Substitutions in a minibinder against a Vibrio N-acetyltransferase

The binder covered a surface of the Vibrio N-acetyltransferase made up of an exposed strand, a short helix and its adjoining loop, and the face of a sheet where hydrophobic side chains lay beside charged ones. All structures and binding changes described here came from computation, and none was measured at the bench.

Target sequence, possibly a single domain of the enzyme: MQDKRVKGVYSSYFQFNNERTLSTDVKSELFSSEFEGCSVFIDNTRKYDNQIIIHGVCTIGDLESHLGLYKHDFSPEISIEPQAITNELKAWLSSSEFVPAYEHEFLELRAVNYVAHEEVSEEVTVERWTHDNVDAFLTLLKTSGLECSDEIWDKKRSFYCTDTFRCYVAKINGEPCAWATSFV

Starting binder, 67 residues: MKKKKLVVAPEEDEDGNKYVVIALVDEDKKTAKIVLVIEDDAVVFVDPKLIGELYGEEVVKVLETFR

Computed backbone of the complex, before any changes:
Amino acid sequence: MQDKRVKGVYSSYFQFNNERTLSTDVKSELFSSEFEGCSVFIDNTRKYDNQIIIHGVCTIGDLESHLGLYKHDFSPEISIEPQAITNELKAWLSSSEFVPAYEHEFLELRAVNYVAHEEVSEEVTVERWTHDNVDAFLTLLKTSGLECSDEIWDKKRSFYCTDTFRCYVAKINGEPCAWATSFV
Amino acid sequence: MKKKKLVVAPEEDEDGNKYVVIALVDEDKKTAKIVLVIEDDAVVFVDPKLIGELYGEEVVKVLETFR
Repeated sequence: MQDKRVKGVYSSYFQFNNERTLSTDVKSELFSSEFEGCSVFIDNTRKYDNQIIIHGVCTIGDLESHLGLYKHDFSPEISIEPQAITNELKAWLSSSEFVPAYEHEFLELRAVNYVAHEEVSEEVTVERWTHDNVDAFLTLLKTSGLECSDEIWDKKRSFYCTDTFRCYVAKINGEPCAWATSFV
Repeated sequence: MKKKKLVVAPEEDEDGNKYVVIALVDEDKKTAKIVLVIEDDAVVFVDPKLIGELYGEEVVKVLETFR
């Protein structure tokens, strides 16, 4: 039985990331579709955000047809769920010049399962920033070498520090030094 | 190479939403990395092999307590 929660969250997050990116102000042209046991994501405005996810049975002929929809410089990553792996699929991927890149195994974590730990650092605080802090959040991102023009930020700032895209900031002695984001 | 301090802390935002922060802190350099935030209203999926490679096996052991 597939875990539809993971699939649905990934698809929504993928589309959201294409829209919120600070690397370009080109409007996302994400096309997504489903065929057989596969999900397809095509965006010819995003060089690195193209993907085919194989989560069930699909035919090689249909995979080849969908692979042909990608422009040369926008070739997709192909992700394969364990139950969909076959020797035929592996052979086809190899003959198509795909190489294995990474294997993931996921743990499901919930905050309710938290067991109190005795060690707490008073030098580090973490807080969730709100949209009132959004311009300061960009400043923090730039400390890691992010380049983002004012024009792009003007178009994208509304995605950040919101109820659905939560931005957390770590402070040491009151100074922001790290961040994390969460798409809910 | 100095070992970073592992911090596991429950927190709450201004609206009362609770979350747990897992972070690595280098107190000498005054730097930190947020490994993961686990929100009360969410389920988080993480690859323990990747976490172990990036942050160390002690972090993975802590994450296992949230399963």

The starting design, with four strands and two helices, served as the first lead. Each mutant was built on the current lead and compared with it. Substituted residues belong to the binder, and the residues they contact belong to the target.

1. Mutant p.Glu27Asp/p.Arg67Pro altered two loop residues. Glu27 lay near the like-charged Glu123, while Arg67 rested on Leu107 and made a backbone hydrogen bond to Asn113. In terms of predicted binding, the pair made the binder far inferior to the current lead. No reliable pose emerged. Aspartate kept the negative charge and proline may have distorted the terminal backbone, but their effects could not be separated.

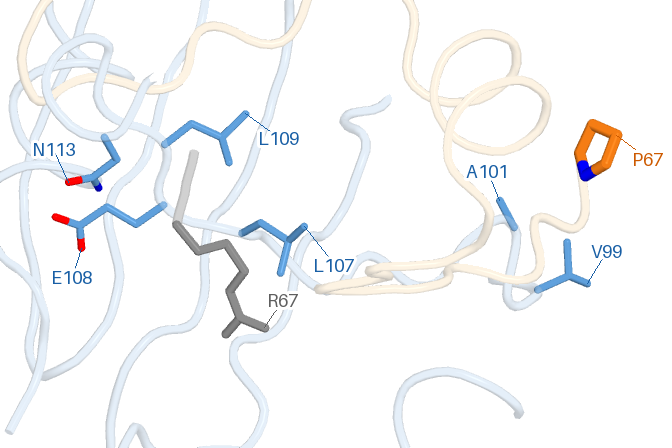
Substitution p.Arg67Pro overlaid on the lead's pose near target Leu107 and Asn113, with the old side chain gray, the new one orange and target residues blue. Dashes in these pictures mark polar contacts in a single prediction; a bond that most other predictions lack is treated as absent in the text.

2. In p.Glu39Arg/p.Asp47Leu, two acidic residues were replaced. Glu39, on strand 3, formed a salt bridge with Arg166 and hydrogen bonds to Tyr168 and Ser182; loop residue Asp47 hydrogen-bonded to His104. Given these substitutions, the model expected greatly diminished binding. The binder could not be placed with confidence. Arginine may have been repelled by Arg166, and leucine's side chain could not hydrogen-bond to His104.

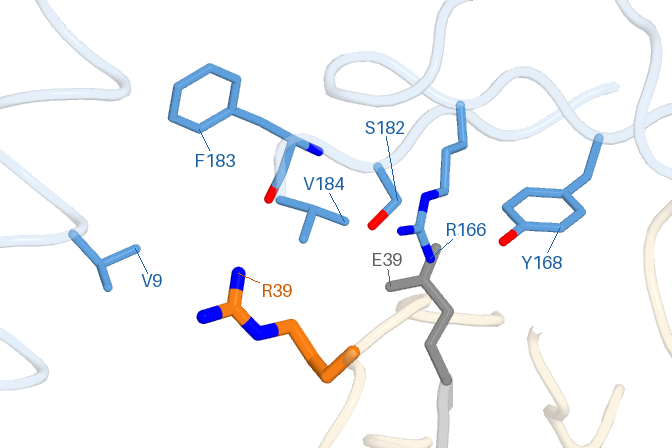
Substitution p.Glu39Arg overlaid on the lead's pose, with target Arg166, Tyr168 and Ser182.

3. Next came p.Lys30Ile/p.Phe66Val. Lys30, on strand 3, leaned on Ile172. Phe66, in helix 2, lay against Leu109 and Tyr114, its backbone bonded to Arg110 and Asn113. Relative to the current lead, computed binding deteriorated sharply, leaving no dependable pose. Valine, smaller and less suited to helices, may have underfilled the ring's place, although Ile30 could also have contributed.

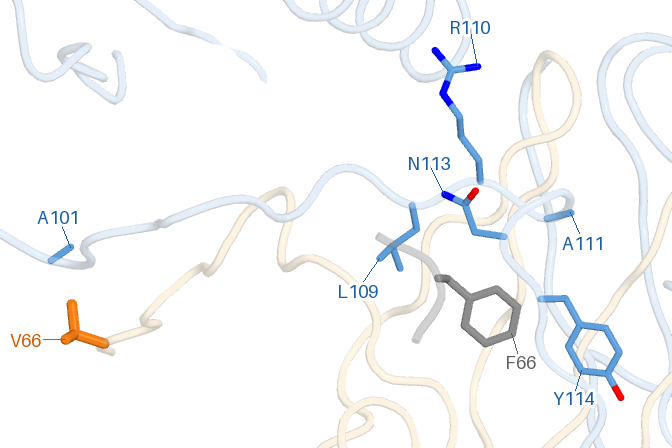
Substitution p.Phe66Val overlaid on the lead's pose, with target Leu109, Asn113 and Tyr114.

4. Mutant p.Tyr19Asp/p.Val20Leu changed neighbors on strand 2 that contacted Tyr168 and Tyr114, respectively. The variant showed much reduced binding in the prediction, and its placement was uncertain. Exchanging an aromatic ring for a short, charged side chain plausibly cost packing against Tyr168, while leucine may have fitted poorly beside Tyr114.

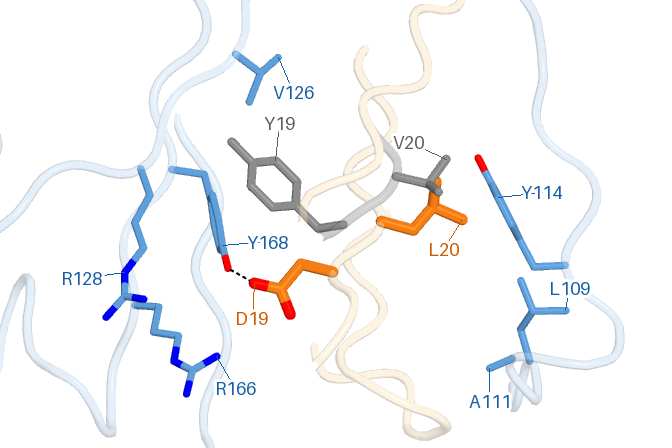
Substitutions p.Tyr19Asp/p.Val20Leu, with target Tyr114 and Tyr168.

5. In p.Leu6Ala/p.Phe45Gln, the original Leu6 of strand 1 only grazed Glu119, whereas Phe45 of strand 4 nestled against the target's Val6, Phe106 and Glu108. The pair probably left the binder holding the target far less tightly, according to the model, which found no convincing arrangement. Polar glutamine may have suited this largely hydrophobic patch badly, or alanine may have weakened the binder's own fold.

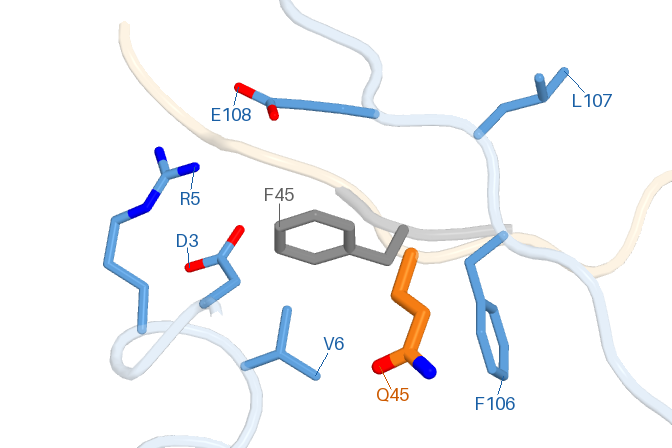
Substitution p.Phe45Gln overlaid on the lead's pose, with target Val6, Phe106 and Glu108.

6. Mutant p.Val21Leu/p.Glu39Tyr involved Val21, on strand 2 against Val126, and Glu39, the partner of Arg166, Tyr168 and Ser182. Its predicted grip on the target loosened greatly. No trustworthy pose was obtained. Both replacements were larger than the originals, so crowding at either site was a possible cause.

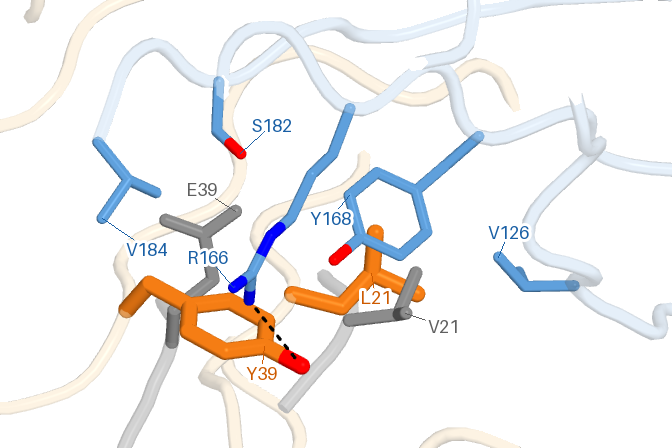
Substitutions p.Val21Leu/p.Glu39Tyr, with target Val126, Arg166 and Tyr168.

7. In p.Val46Pro/p.Pro48Arg, both original residues met the target's exposed strand. Val46, on strand 4, paired its backbone with Leu107 and touched Leu109; Pro48, in helix 1, sat on Leu107. For binding, the model rated this mutant far inferior to the current lead and gave no firm placement. Proline lacks an amide hydrogen and could have broken the strand pairing, while arginine brought charge beside a leucine.

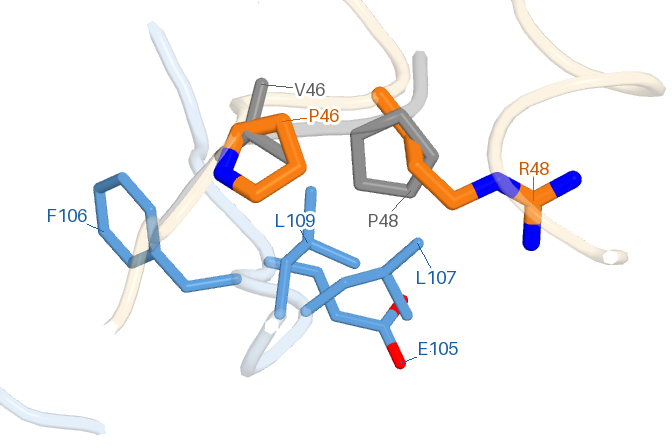
Substitutions p.Val46Pro/p.Pro48Arg overlaid on the lead's pose, with target Leu107 and Leu109.

8. The single substitution p.Ala23Val affected a strand 2 residue with no consistent target contact. Given this change, the model expected improved binding, and the mutant became the current lead. Val23 lightly touched Val124 and Val126, while binder Val43 lost contact with Arg110. Valine favors strands and may have firmed up the sheet or filled a small hydrophobic gap; the faint contacts alone explained little.

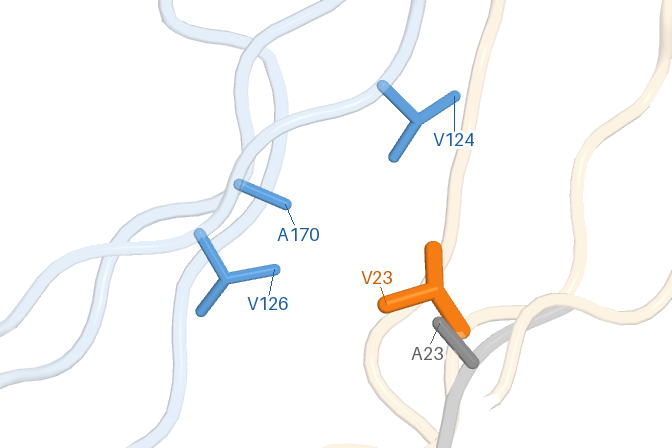
Substitution p.Ala23Val, with target Val124, Val126 and Ala170.

9. Mutant p.Ala42Tyr/p.Arg67Gln changed loop residue Ala42, which just brushed Leu109, and Arg67, which met Leu107 and Asn113. Against the current lead, modelled binding deteriorated severely, with no credible pose. Tyrosine may have been too bulky for the loop. Both mutants lacking Arg67 had fared badly, but each carried a second substitution.

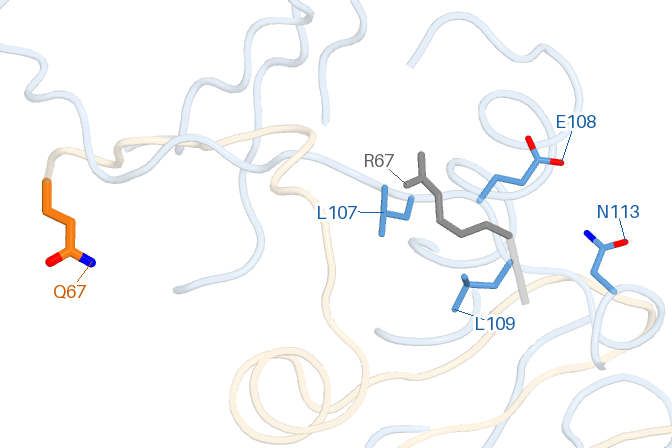
Substitution p.Arg67Gln overlaid on the lead's pose, with target Leu107 and Asn113.

10. In p.Ala32Glu/p.Val46Gln, the original Ala32 of strand 3 abutted Ile172, and Val46 lay along Leu107 and Leu109. The variant showed far weaker predicted binding and could not be positioned reliably. Both substitutions put longer, polar side chains against hydrophobic residues, a likely mismatch at either site.

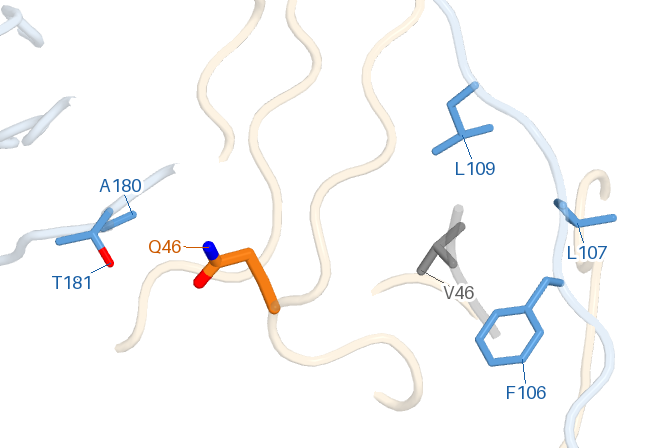
Substitution p.Val46Gln overlaid on the lead's pose, with target Leu107 and Leu109.

11. Mutant p.Val21Ala/p.Phe45Leu revisited Val21, against Val126, and Phe45, against the target's Val6, Phe106 and Glu108. By the model's estimate, the pair probably left the binder attached more tightly, and it became the current lead. Ala21 still reached Val126, and Leu45 kept Phe106 and Glu108. Elsewhere, binder Tyr19 gained a hydrogen bond to the Val126 backbone, Val43 touched Arg110, and Asp47 touched Phe106. Smaller but still hydrophobic side chains may have let the surfaces settle together, though neither substitution was tested alone.

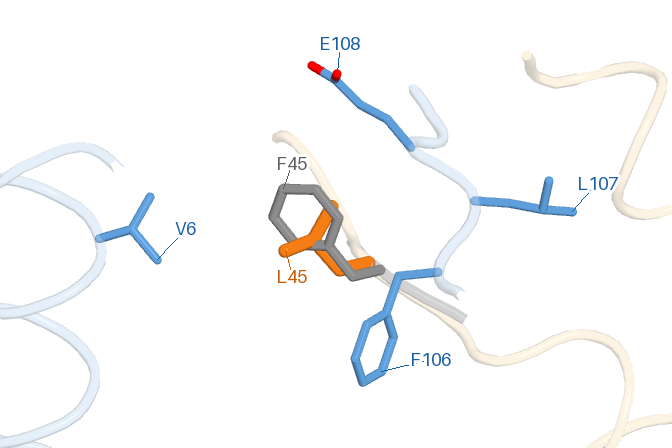
Substitution p.Phe45Leu, with target Val6, Phe106 and Glu108.

12. Substitution p.Thr65Trp replaced a helix 2 residue that skimmed Asn113 and His117. The computed grip neither tightened nor loosened appreciably, so the current lead was retained. Trp65 lay against Tyr114, and binder Phe66 gained packing on Arg110. This peripheral position apparently had room for a large ring but gained little from it.

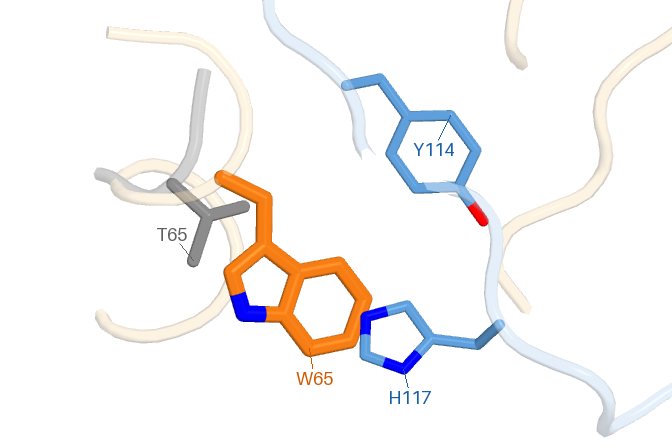
Substitution p.Thr65Trp, with target Tyr114 and His117.

13. Mutant p.Ile34Leu/p.Ile38Tyr changed two strand 3 isoleucines. Ile34 was seated on Tyr168 through Ala170 and Ala178 through Ala180, while Ile38 met Leu109, Arg110 and Ala111. In predicted binding, the mutant was far inferior to the current lead, and its pose was unresolved. These sites may have required isoleucine's shape, since leucine branches differently and tyrosine is much larger, but either substitution could have been responsible.

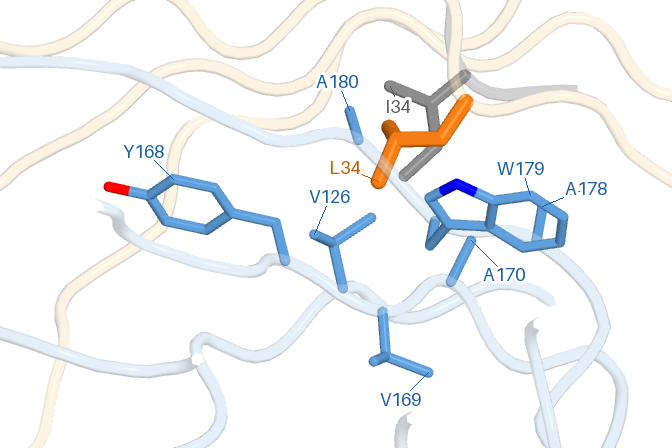
Substitution p.Ile34Leu, with target Tyr168, Ala170, Ala178 and Ala180.

14. In p.Ala32Glu/p.Val44Ala, the original Ala32 touched Ile172, and Val44 of strand 4 paired its backbone with Leu109. Given this combination, the model expected diminished binding, and the lead stood. Glu32 lay against Ile172 and Cys177, and Ala44 preserved the pairing. Binder Leu45 lost Phe106, although Val7 reached Val124 and Glu11 reached Val126. A charge on a hydrophobic patch, or alanine's weaker strand preference, may have outweighed those gains.

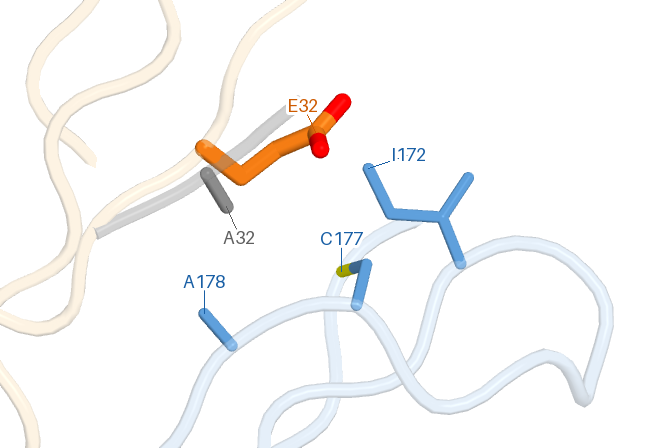
Substitution p.Ala32Glu, with target Ile172, Cys177 and Ala178.

15. Substitution p.Glu11Arg reversed the charge of a strand 1 residue that scarcely touched Val126. Relative to the current lead, predicted binding persisted essentially unchanged, and the mutant was set aside. Arg11 hydrogen-bonded to the Val126 backbone, but binder Tyr19 lost its own bond there, suggesting an even exchange. A new hydrogen bond from binder Thr65 to His117 brought no evident benefit.

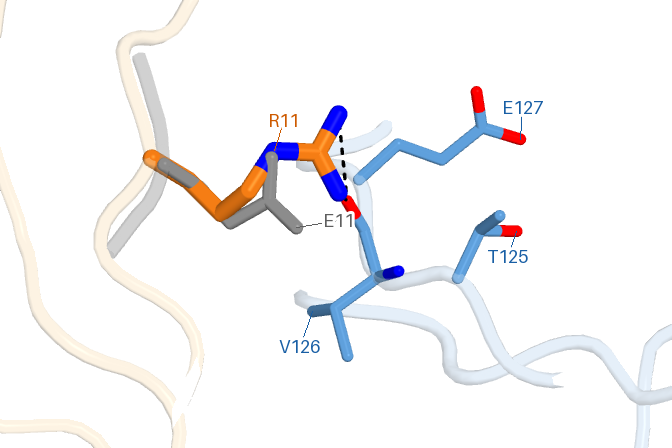
Substitution p.Glu11Arg, with target Thr125, Val126 and Glu127.

16. Mutant p.Glu11Arg/p.Glu39Ser combined that reversal near Val126 with replacement of the glutamate bonded to Arg166, Tyr168 and Ser182. The variant showed improved binding in the model and became the current lead. Ser39 gave up those bonds and only brushed Ala111, while Arg11 bonded to the Val126 backbone and formed a salt bridge with Glu119. Binder Asp15 and Lys30 gained salt bridges with Arg128 and Glu123, respectively, and Asp40 bonded to the Ala111 backbone; Tyr19 lost its hydrogen bond and Val43 left Glu108 and Arg110. Since Arg11 alone had been neutral, Ser39 appeared to make the difference, at least alongside Arg11. Its small size may have allowed a better fit, consistent with the poor results for mutants carrying arginine or tyrosine there.

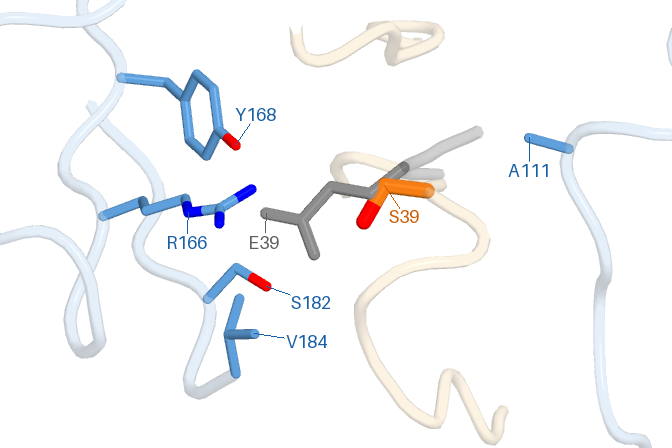
Substitution p.Glu39Ser, with target Ala111, Arg166, Tyr168 and Ser182.

17. In p.Arg11Tyr/p.Glu53Lys, the outgoing Arg11 engaged Glu119 and the Val126 backbone, whereas Glu53 of helix 1 had no lasting target contact. The prediction indicated that the pair probably left the binder holding far less tightly, and the lead was kept. Tyr11 rested on Glu127 without either of arginine's bonds, and Lys53 stayed clear of the target. Binder Lys5 lost its hydrogen bond to the Val120 backbone, while Val7 reached Ser121. The lost polar contacts may have mattered, but an indirect effect of Lys53 could not be excluded.

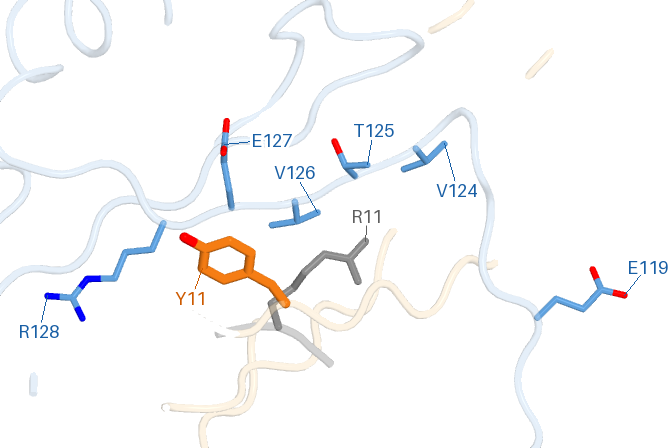
Substitution p.Arg11Tyr, with target Glu119, Val126 and Glu127.

The best design was mutant 16, carrying p.Glu11Arg/p.Val21Ala/p.Ala23Val/p.Glu39Ser/p.Phe45Leu. Its interface was modelled with confidence, and its predicted binding was far better than that of the starting design.

Final binder: MKKKKLVVAPREDEDGNKYVAIVLVDEDKKTAKIVLVISDDAVVLVDPKLIGELYGEEVVKVLETFR

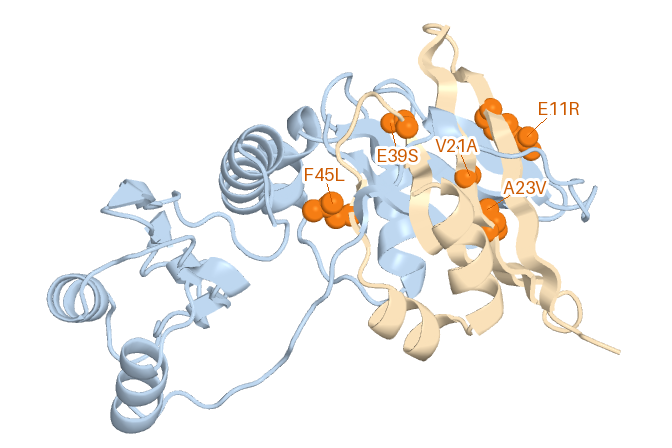
The final complex, with the target pale blue, the binder pale orange and side chains that differ from the start as orange spheres.

Overall, the predictions favored a binder that paired its backbone with the target's exposed strand, through Val44 and Val46 to target Leu109 and Leu107. Hydrophobic side chains carried the surrounding interface: binder Ile34 on the patch around Ala170 and Ala180, Tyr19 on Tyr168, Ile38 on Leu109, and Val20 and Phe66 on Tyr114. Modest sizes were favored at binder positions 21 (alanine), 23 (valine), 39 (serine) and 45 (leucine). Around the rim, the best design matched charges, with binder Arg11 to Glu119, Asp13 and Asp15 to Arg128, Lys30 to Glu123, and Asp41 to Arg166.

The predictions argued against proline in the pairing strand, polar or charged replacements at binder positions 19, 32, 45 and 46, added bulk at 21, 38, 39 and 42, and loss of Phe66 or Arg67. These warnings rested on double mutants and remained tentative for any one position. Extra contacts did not by themselves improve predicted binding, and a salt bridge could be given up when a smaller residue seemed to suit the whole interface better.